# Binder variants against a Bacillaceae CYTH domain-containing protein

The target was a CYTH domain-containing protein from Bacillaceae, possibly one domain of a longer chain. The site comprised a strand near its N-terminus and the neighboring loops and helices.

Target sequence: MQEIEIEFKNILNEKQYNQLREKWFNDQEPKKQTNYYFETDDFQLKNHQSALRIRKKNDQYIATLKQPRDEGLLETHDQLTDDEANQWFDNQVILKENIQKQLSPLNIDLDQINYKGELTTYRLEKSVNNFIVVLDYSRYNGVEDFELEIESPLYQEGKAFFEQILDEHNIEKQPSINKIQRFFNTLE

Starting minibinder, 89 residues: VSSFNVSFSAEQFAAVMPSGEQMREFRRRYEAAAGDPAGRAAVRQEAVDGQVEAALELIAPYGPTEADLRELLDDHLREQFHGPWGGPQ

Folding the sequences together gives this model.
């Protein structure tokens, strides 16, 4: 039997985030990751169920295209130099080999793809017994949000732990939408 | 939207999701229902109904209820139909 990975997620308010951070993470420094999103003004990538971003992590820029496939999402990556990434940020989006191959067959005006903004996440994570506790603090488009994630190898134990945390901190069960939807819902 | 997610292997995904031919037909119906949220929900519900038994058999050792699985499958169908704009992320 293959092991599966189970995760439980919930939106937090700032007070709840601060309580959980103090409880589990006190002096731990979060890891920072920034996503830079790209799209046409009329959402042509979305209309083809696709999303394009650059991710900066550890001083490295990677462009990623996400698309549907038979088994979840297809991720296509191209590494960018600092100069290439800066060109994209200046709305000179020149697709590299891998992403160009995936997008060129689609009826998309590729020259209309432009930079839409950034979403930065500060992530705290640690192991607690058989669980991984994750706190995400994200900033984008002048707003911020906070999120709890519990990863567990077992559904029953993970659900019990997750629900215990929600109850202890008076957190209403509220599933989050994914980060790209949050970013674009708050754009303008 | 489900409060939990499962990361499926390719083999597990094939076991719990509609076949390629079934999925192409559901996608056609889904696109034909553009602008009709109730119609799109009905297409997803029909696809879930056809898969819930296989999903229960696959993940029964992990203990989710049928209701939990239906929400999970619906999230994955939204991902199949909308790509990164939908799904359990």
């Amino acid at each position: 039997m293959q092991e599966i990975e189970i995760e439980f997620k919930n939106i937090l308010n700032e007070k709840q985030y601060n309580q959980l951070r103090e409880k589990w993470f006190n002096d731990q420094e979060p890891k920072k990751q920034t996503n830079y999103y790209f799209e046409t003004d009329d959402f042509q990538l979305k209309n083809h169920q696709s999303a394009l971003r650059i991710r900066k992590k550890n001083d490295q820029y990677i462009a990623t295209l996400k698309q549907p496939r038979d088994e979840g999402l297809l991720e296509t990556h191209d590494q960018l130099t600092d100069d290439e990434a800066n060109q994209w940020f200046d709305n000179q989006v020149i697709l590299k080999e891998n992403i160009q191959k995936q997008l060129s067959p689609l009826n998309i005006d590729l020259d209309q793809i432009n930079y839409k903004g950034e979403l930065t996440t500060y992530r705290l994570e640690k192991s607690v017994n058989n669980f991984i506790v994750v706190l995400d603090y994200s900033r984008y488009n002048g707003v911020e949000d906070f999120e709890l994630e519990i990863e567990s190898p077992l559904y029953q134990e993970g659900k019990a732990f997750f629900e215990q945390i929600l109850d202890e901190h008076n957190i209403e069960k509220q599933p989050s939408i994914n980060k790209i939807q949050r970013f674009f819902n708050t754009l303008e | 939207v489900s409060s939990f997610n499962v990361s499926f292997s390719a083999e597990q995904f094939a076991a719990v999701m509609p076949s390629g031919e079934q999925m192409r037909e559901f996608r056609r119906r889904y696109e034909a229902a553009a602008g009709d949220p109730a119609g799109r929900a009905a297409v997803r519900q029909e696809a879930v109904d056809g898969q819930v038994e296989a999903a229960l058999e696959l993940i029964a050792p992990y203990g989710p209820t049928e209701a939990d699985l239906r929400e999970l499958l619906d999230d994955h169908l939204r991902e199949q139909f909308h790509g990164p704009w939908g799904g359990p992320q």

All structures and outcomes here are predictions from a structural model, plausible but untested by experiment. Each variant was made from the best design so far, called the reference, and compared with it.

1. E31Q with Y62W was inferior to the starting design by the score. Binder Y62 had rested against target I4 and I6 and hydrogen-bonded to the backbone of target Q2, while binder E31 only grazed target Q49. Tryptophan is bulkier and lacks tyrosine's hydroxyl, a possible cause, but the variant could not be placed reliably on the target.

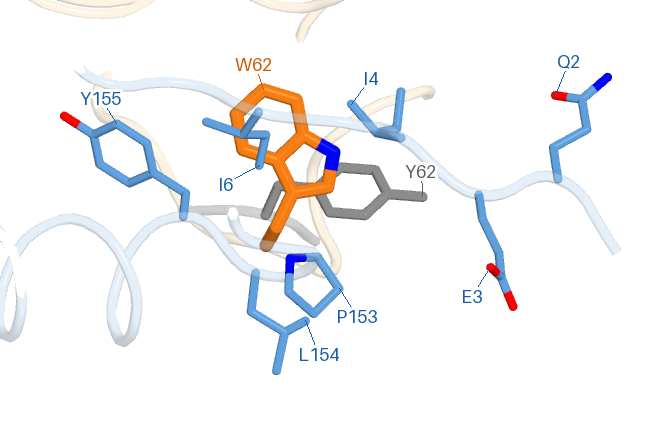
Y62W near target Q2, I4, I6 and Y155, with the old side chain gray, the new one orange and target residues blue. In every panel, a dashed line is a polar contact in that particular model; the text goes by what most predictions agree on, which may be fewer bonds.

2. E79W and H82T were computed to be unfavorable. In the binder's fourth helix, E79 had leaned on target L73, and H82 had brushed target Q49. The large indole may have fitted poorly beside L73, although no dependable complex emerged to show this.

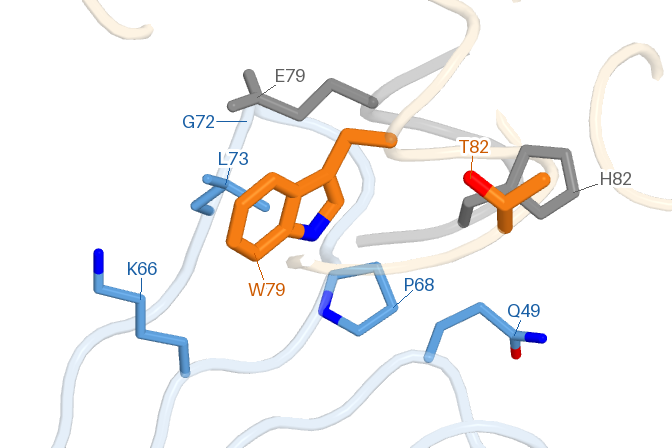
E79W and H82T with target Q49, K66 and L73.

3. A10P with G20P was superior by the score and became the reference. Binder P20 settled against target D70, where glycine had made no lasting contact; binder position 10 had no steady partner before or after. Binder Y62 lost its packing on target I6, and binder W85 its backbone hydrogen bond to target Q181. The added contact or proline's stiffer backbone may have outweighed those losses.

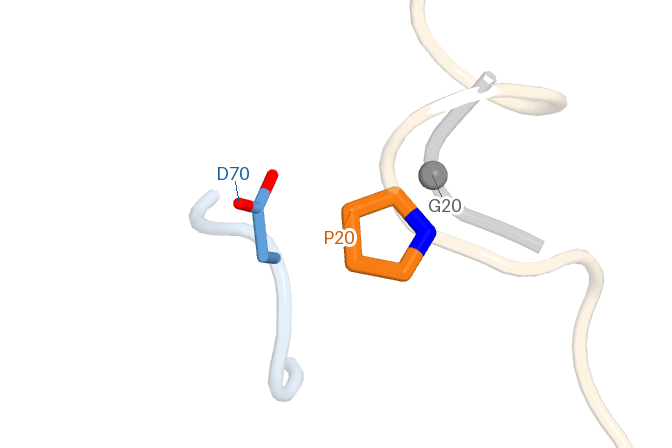
G20P beside target D70.

4. F4I and L58P were far inferior by the score. Binder F4 had lain against target F8 and Y155, whereas binder L58 scarcely reached target Q2. The variant's binding geometry was uncertain. Proline lacks the amide hydrogen a helix needs and may have disrupted the binder's third helix, but neither mutation was tried alone.

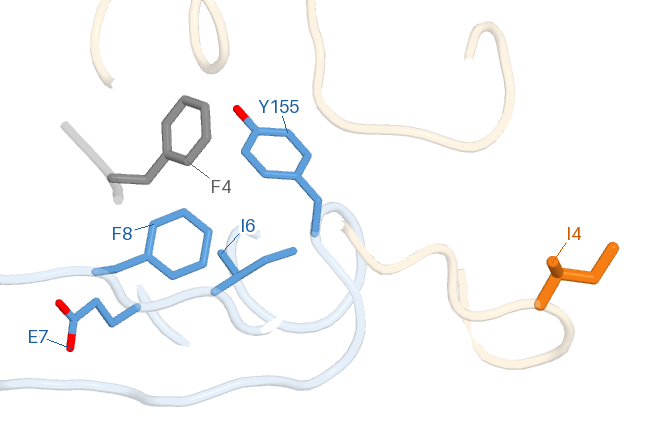
F4I laid onto the earlier design's pose, near target F8 and Y155.

5. The pair G63Y and Q89H was computed to be strongly unfavorable. Binder G63 and Q89 had made backbone hydrogen bonds to target Q156 and K9, respectively. Such bonds can in principle survive a side-chain change, and the variant had no trustworthy placement, so the contacts left the drop unexplained.

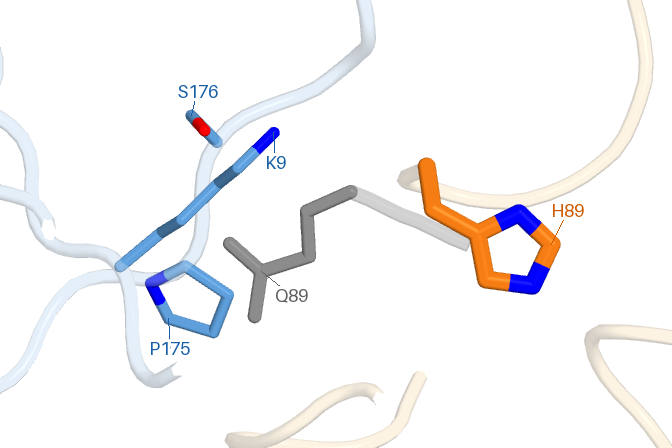
Q89H with target K9, P175 and S176.

6. Combining F4Y with L58R gave a far inferior design by the score. No reliable complex was predicted. Tyrosine added a hydroxyl where binder F4 had met target F8 and Y155, and arginine put a charge on a hydrophobic helix position with little target contact. Either could have been costly, though a second large drop involving binder L58 suggested that this leucine supported the binder's own fold.

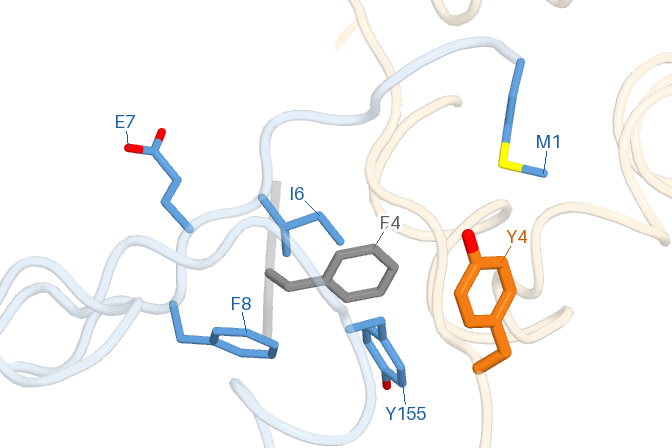
F4Y superimposed on the earlier design's pose, with target I6, F8 and Y155.

7. Q12R together with G86T was computed to be highly unfavorable. Binder Q12 had only skimmed target Q2, E3 and I4, and the backbone of binder G86 had hydrogen-bonded to target N178. Branched threonine may have restricted a loop shape open to glycine, but the variant's position on the target remained unresolved.

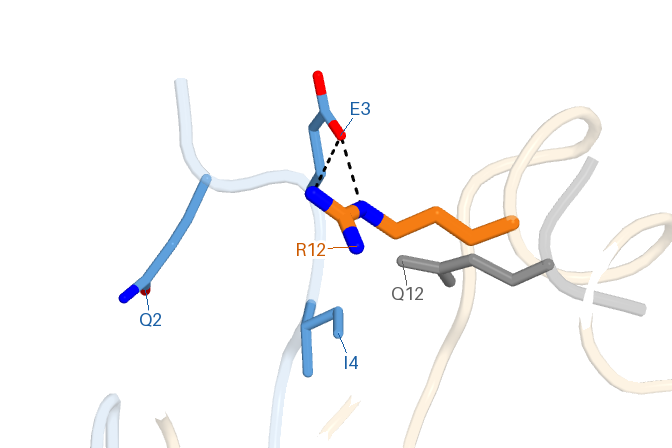
Q12R next to target Q2, E3 and I4.

8. P20A and E79S proved inferior by the score. Binder A20 still lay against target D70, but the short S79 hardly reached target L73, and binder N5 lost its side-chain hydrogen bond to target E7. The methylenes of glutamate probably offered the leucine a surface that serine could not, although removing the proline may also have mattered.

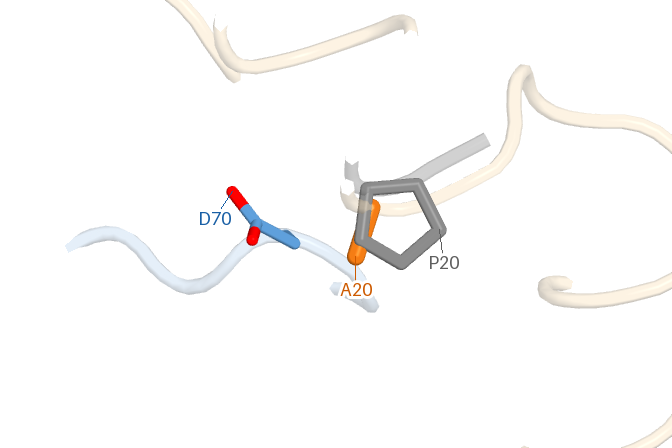
P20A beside target D70.

9. V6E with Q12M was computed to be unfavorable. Binder V6 had packed from the binder's strand onto target I4, while binder Q12 was peripheral. Placing a carboxylate against a hydrophobic side chain is usually costly, a reasonable explanation that no reliable structure was available to support.

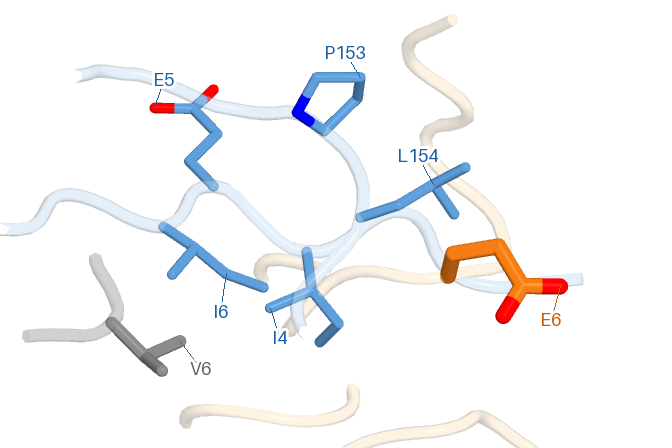
V6E overlaid on the earlier design's pose, near target I4, E5 and I6.

10. F4V and A14R were computed to be favorable, and both were carried forward. Binder V4 kept the contacts with target F8 and Y155, so these did not require an aromatic ring. Binder R14 reached target E71, which alanine had not, bringing positive charge to an acidic loop. Binder F8 gained packing on target I4 and binder P10 on target E71, while the side chain of binder N5 let go of target E7. Either mutation could have supplied the benefit.

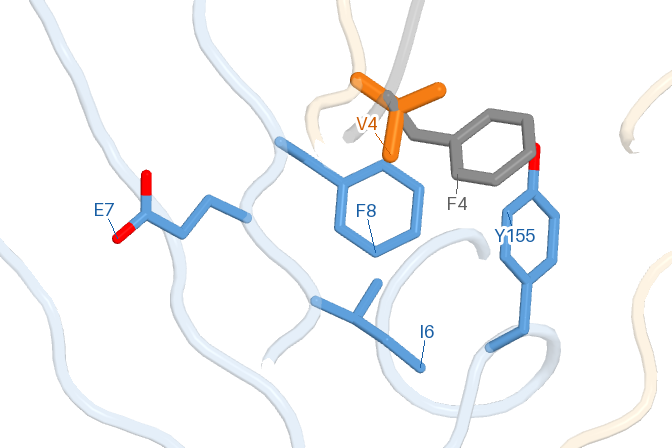
F4V with target I6, E7, F8 and Y155.

11. G63D with L72I was superior by the score and became the next reference. Binder D63 retained the backbone hydrogen bond to target Q156 and now packed against it too; binder position 72 touched target Y155 only lightly in either form. Elsewhere, binder S3 met target F162, and binder Y62 regained target I6 and hydrogen-bonded to the backbone of target I4. The pair seemingly improved the fit across this region.

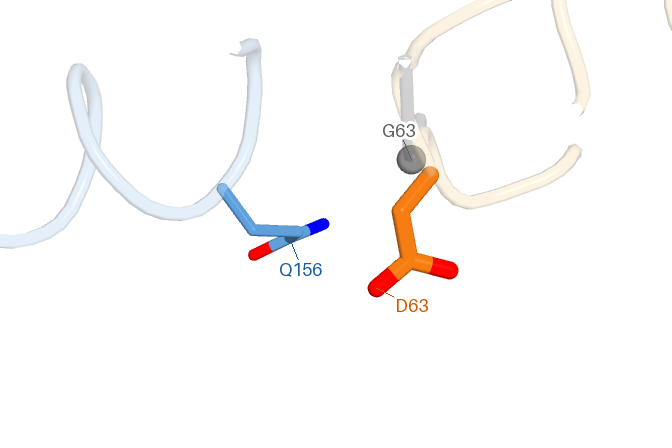
G63D beside target Q156.

12. F13L and Q80W were computed to be strongly unfavorable. Binder F13 had covered target D70, E71 and G72, but leucine reached only E71. Binder W80 lay against target D70 in place of glutamine's hydrogen bond to the backbone of target R69, and binder P20 lost its contact with D70. Both mutations plausibly loosened the hold on this loop.

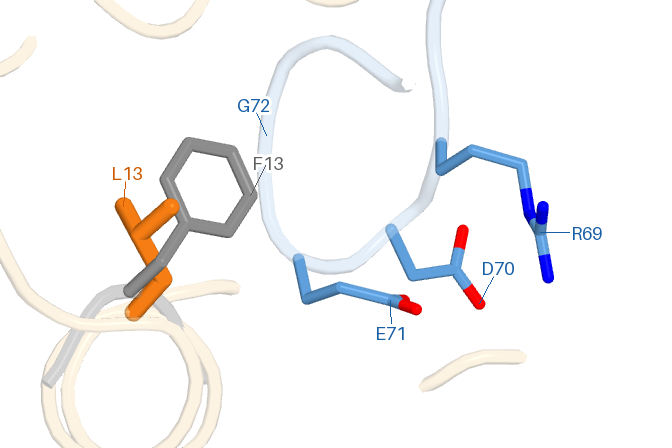
F13L at the target loop from R69 to G72.

13. The variant carrying V6A and R14E was far inferior by the score. Alanine only grazed target I4 and I6, which binder V6 had packed against. Binder E14 lost contact with target E71, as expected of like charges. Binder Q12 picked up target I4, but binder P10, F13 and E79 lost packing on target E71, D70 and L73, respectively. Reduced hydrophobic contact and charge repulsion may both have contributed.

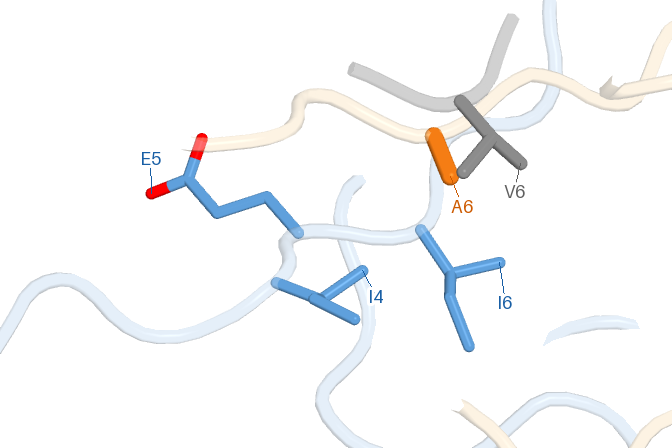
V6A opposite target I4, E5 and I6.

14. S2F with P84S was computed to be very unfavorable, and the binder shifted on the target. Binder P84 had nestled against target S50, A51 and K66, with a backbone hydrogen bond to target N178; serine made only glancing contacts, as did binder position 2 before and after. Binder W85 found new partners in target E39, A51 and Q181, but binder S3, V6 and F13 lost target F162, I4 and D70, respectively. The proline may have helped keep the interface aligned.

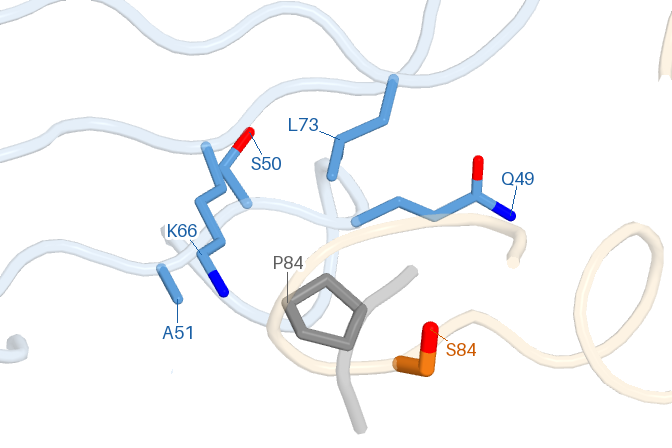
P84S near target S50, A51 and K66.

15. S3N and D68E were superior by the score, and both entered the reference. Binder N3 kept its backbone pairing with target K9 and its packing on target F162. It added hydrogen bonds to target N10 and the backbones of K9 and Q174, plus packing on target K173, consistent with an amide that can both donate and accept. Binder E68 kept its packing on target Y155 and salt bridge to target K159, while its hydrogen bond moved from target Y155 to Q156. The two contributions were not separated.

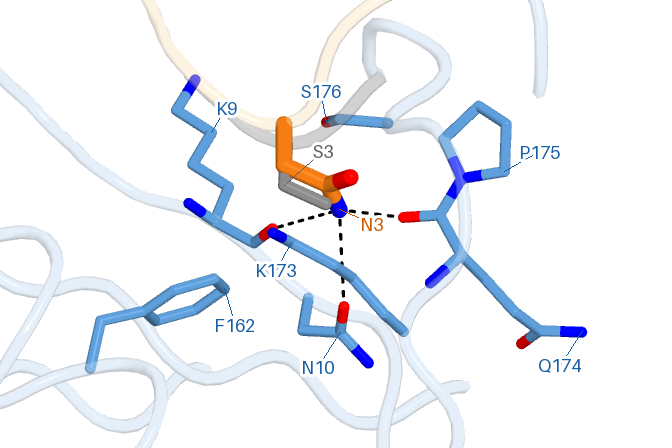
S3N among target K9, N10, F162, K173 and Q174.

16. F13T with P84S came out inferior by the score. Binder T13 made no lasting contact with the target's D70–G72 loop, and binder R14 and P20 also came away from it. Binder S84 formed backbone hydrogen bonds with target K46 and S50, giving up proline's packing and its bond to target N178. Binder E79 exchanged target L73 for a backbone bond to target Q49. New packing of binder P10 on target G72 and binder L58 on target I4 apparently did not compensate.

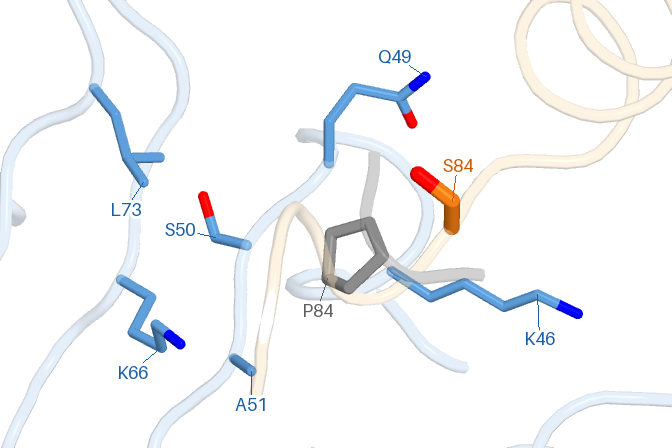
P84S with target K46, S50, A51, K66 and L73.

The best design was variant 15, far superior to the start by the score and with a confidently predicted interface. It carried S3N, F4V, A10P, A14R, G20P, G63D, D68E and L72I.

Final sequence: VSNVNVSFSPEQFRAVMPSPEQMREFRRRYEAAAGDPAGRAAVRQEAVDGQVEAALELIAPYDPTEAELREILDDHLREQFHGPWGGPQ

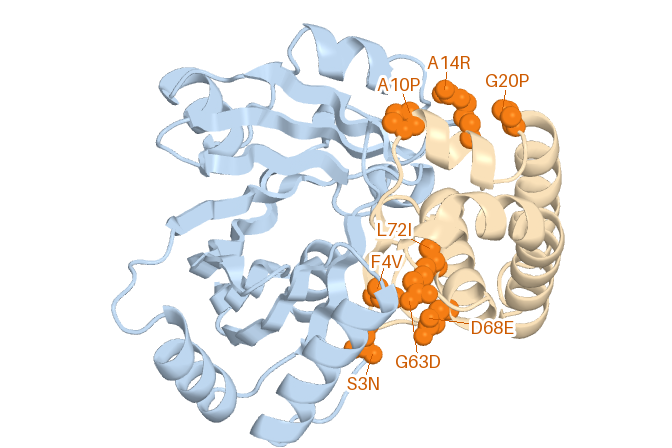
The whole final complex, with the target pale blue, the binder pale orange and side chains that differ from the start as orange spheres.

The predictions favored a binder whose backbone at positions 3, 5 and 7 paired with target K9, E7 and E5. Along this stretch, an amide suited position 3, valine sufficed at 4 against target F8 and Y155, and valine at 6 covered target I4 and I6 alongside binder Y62. Acidic residues at binder 63 and 68 met target Q156, the latter also pairing with target K159.

At the target's acidic D70–G72 loop, the preferred binder had an aromatic ring at 13, a positive charge at 14 and prolines at 10 and 20. Nearby, binder E79 rested on target L73 and binder Q80 bonded to the backbone of target R69. In the binder's tail, P84 fitted against target A51 and K66, and W85, which was never varied, sat among target F43, K46, I180 and F184.

Because mutations came in pairs, the preferences at single positions remained inferences. With that limit, the predictions favored avoiding a smaller or charged residue at binder 6, a smaller one at 13, an acid at 14, tryptophan at 62, 79 or 80, and replacement of binder L58, P84 or G86.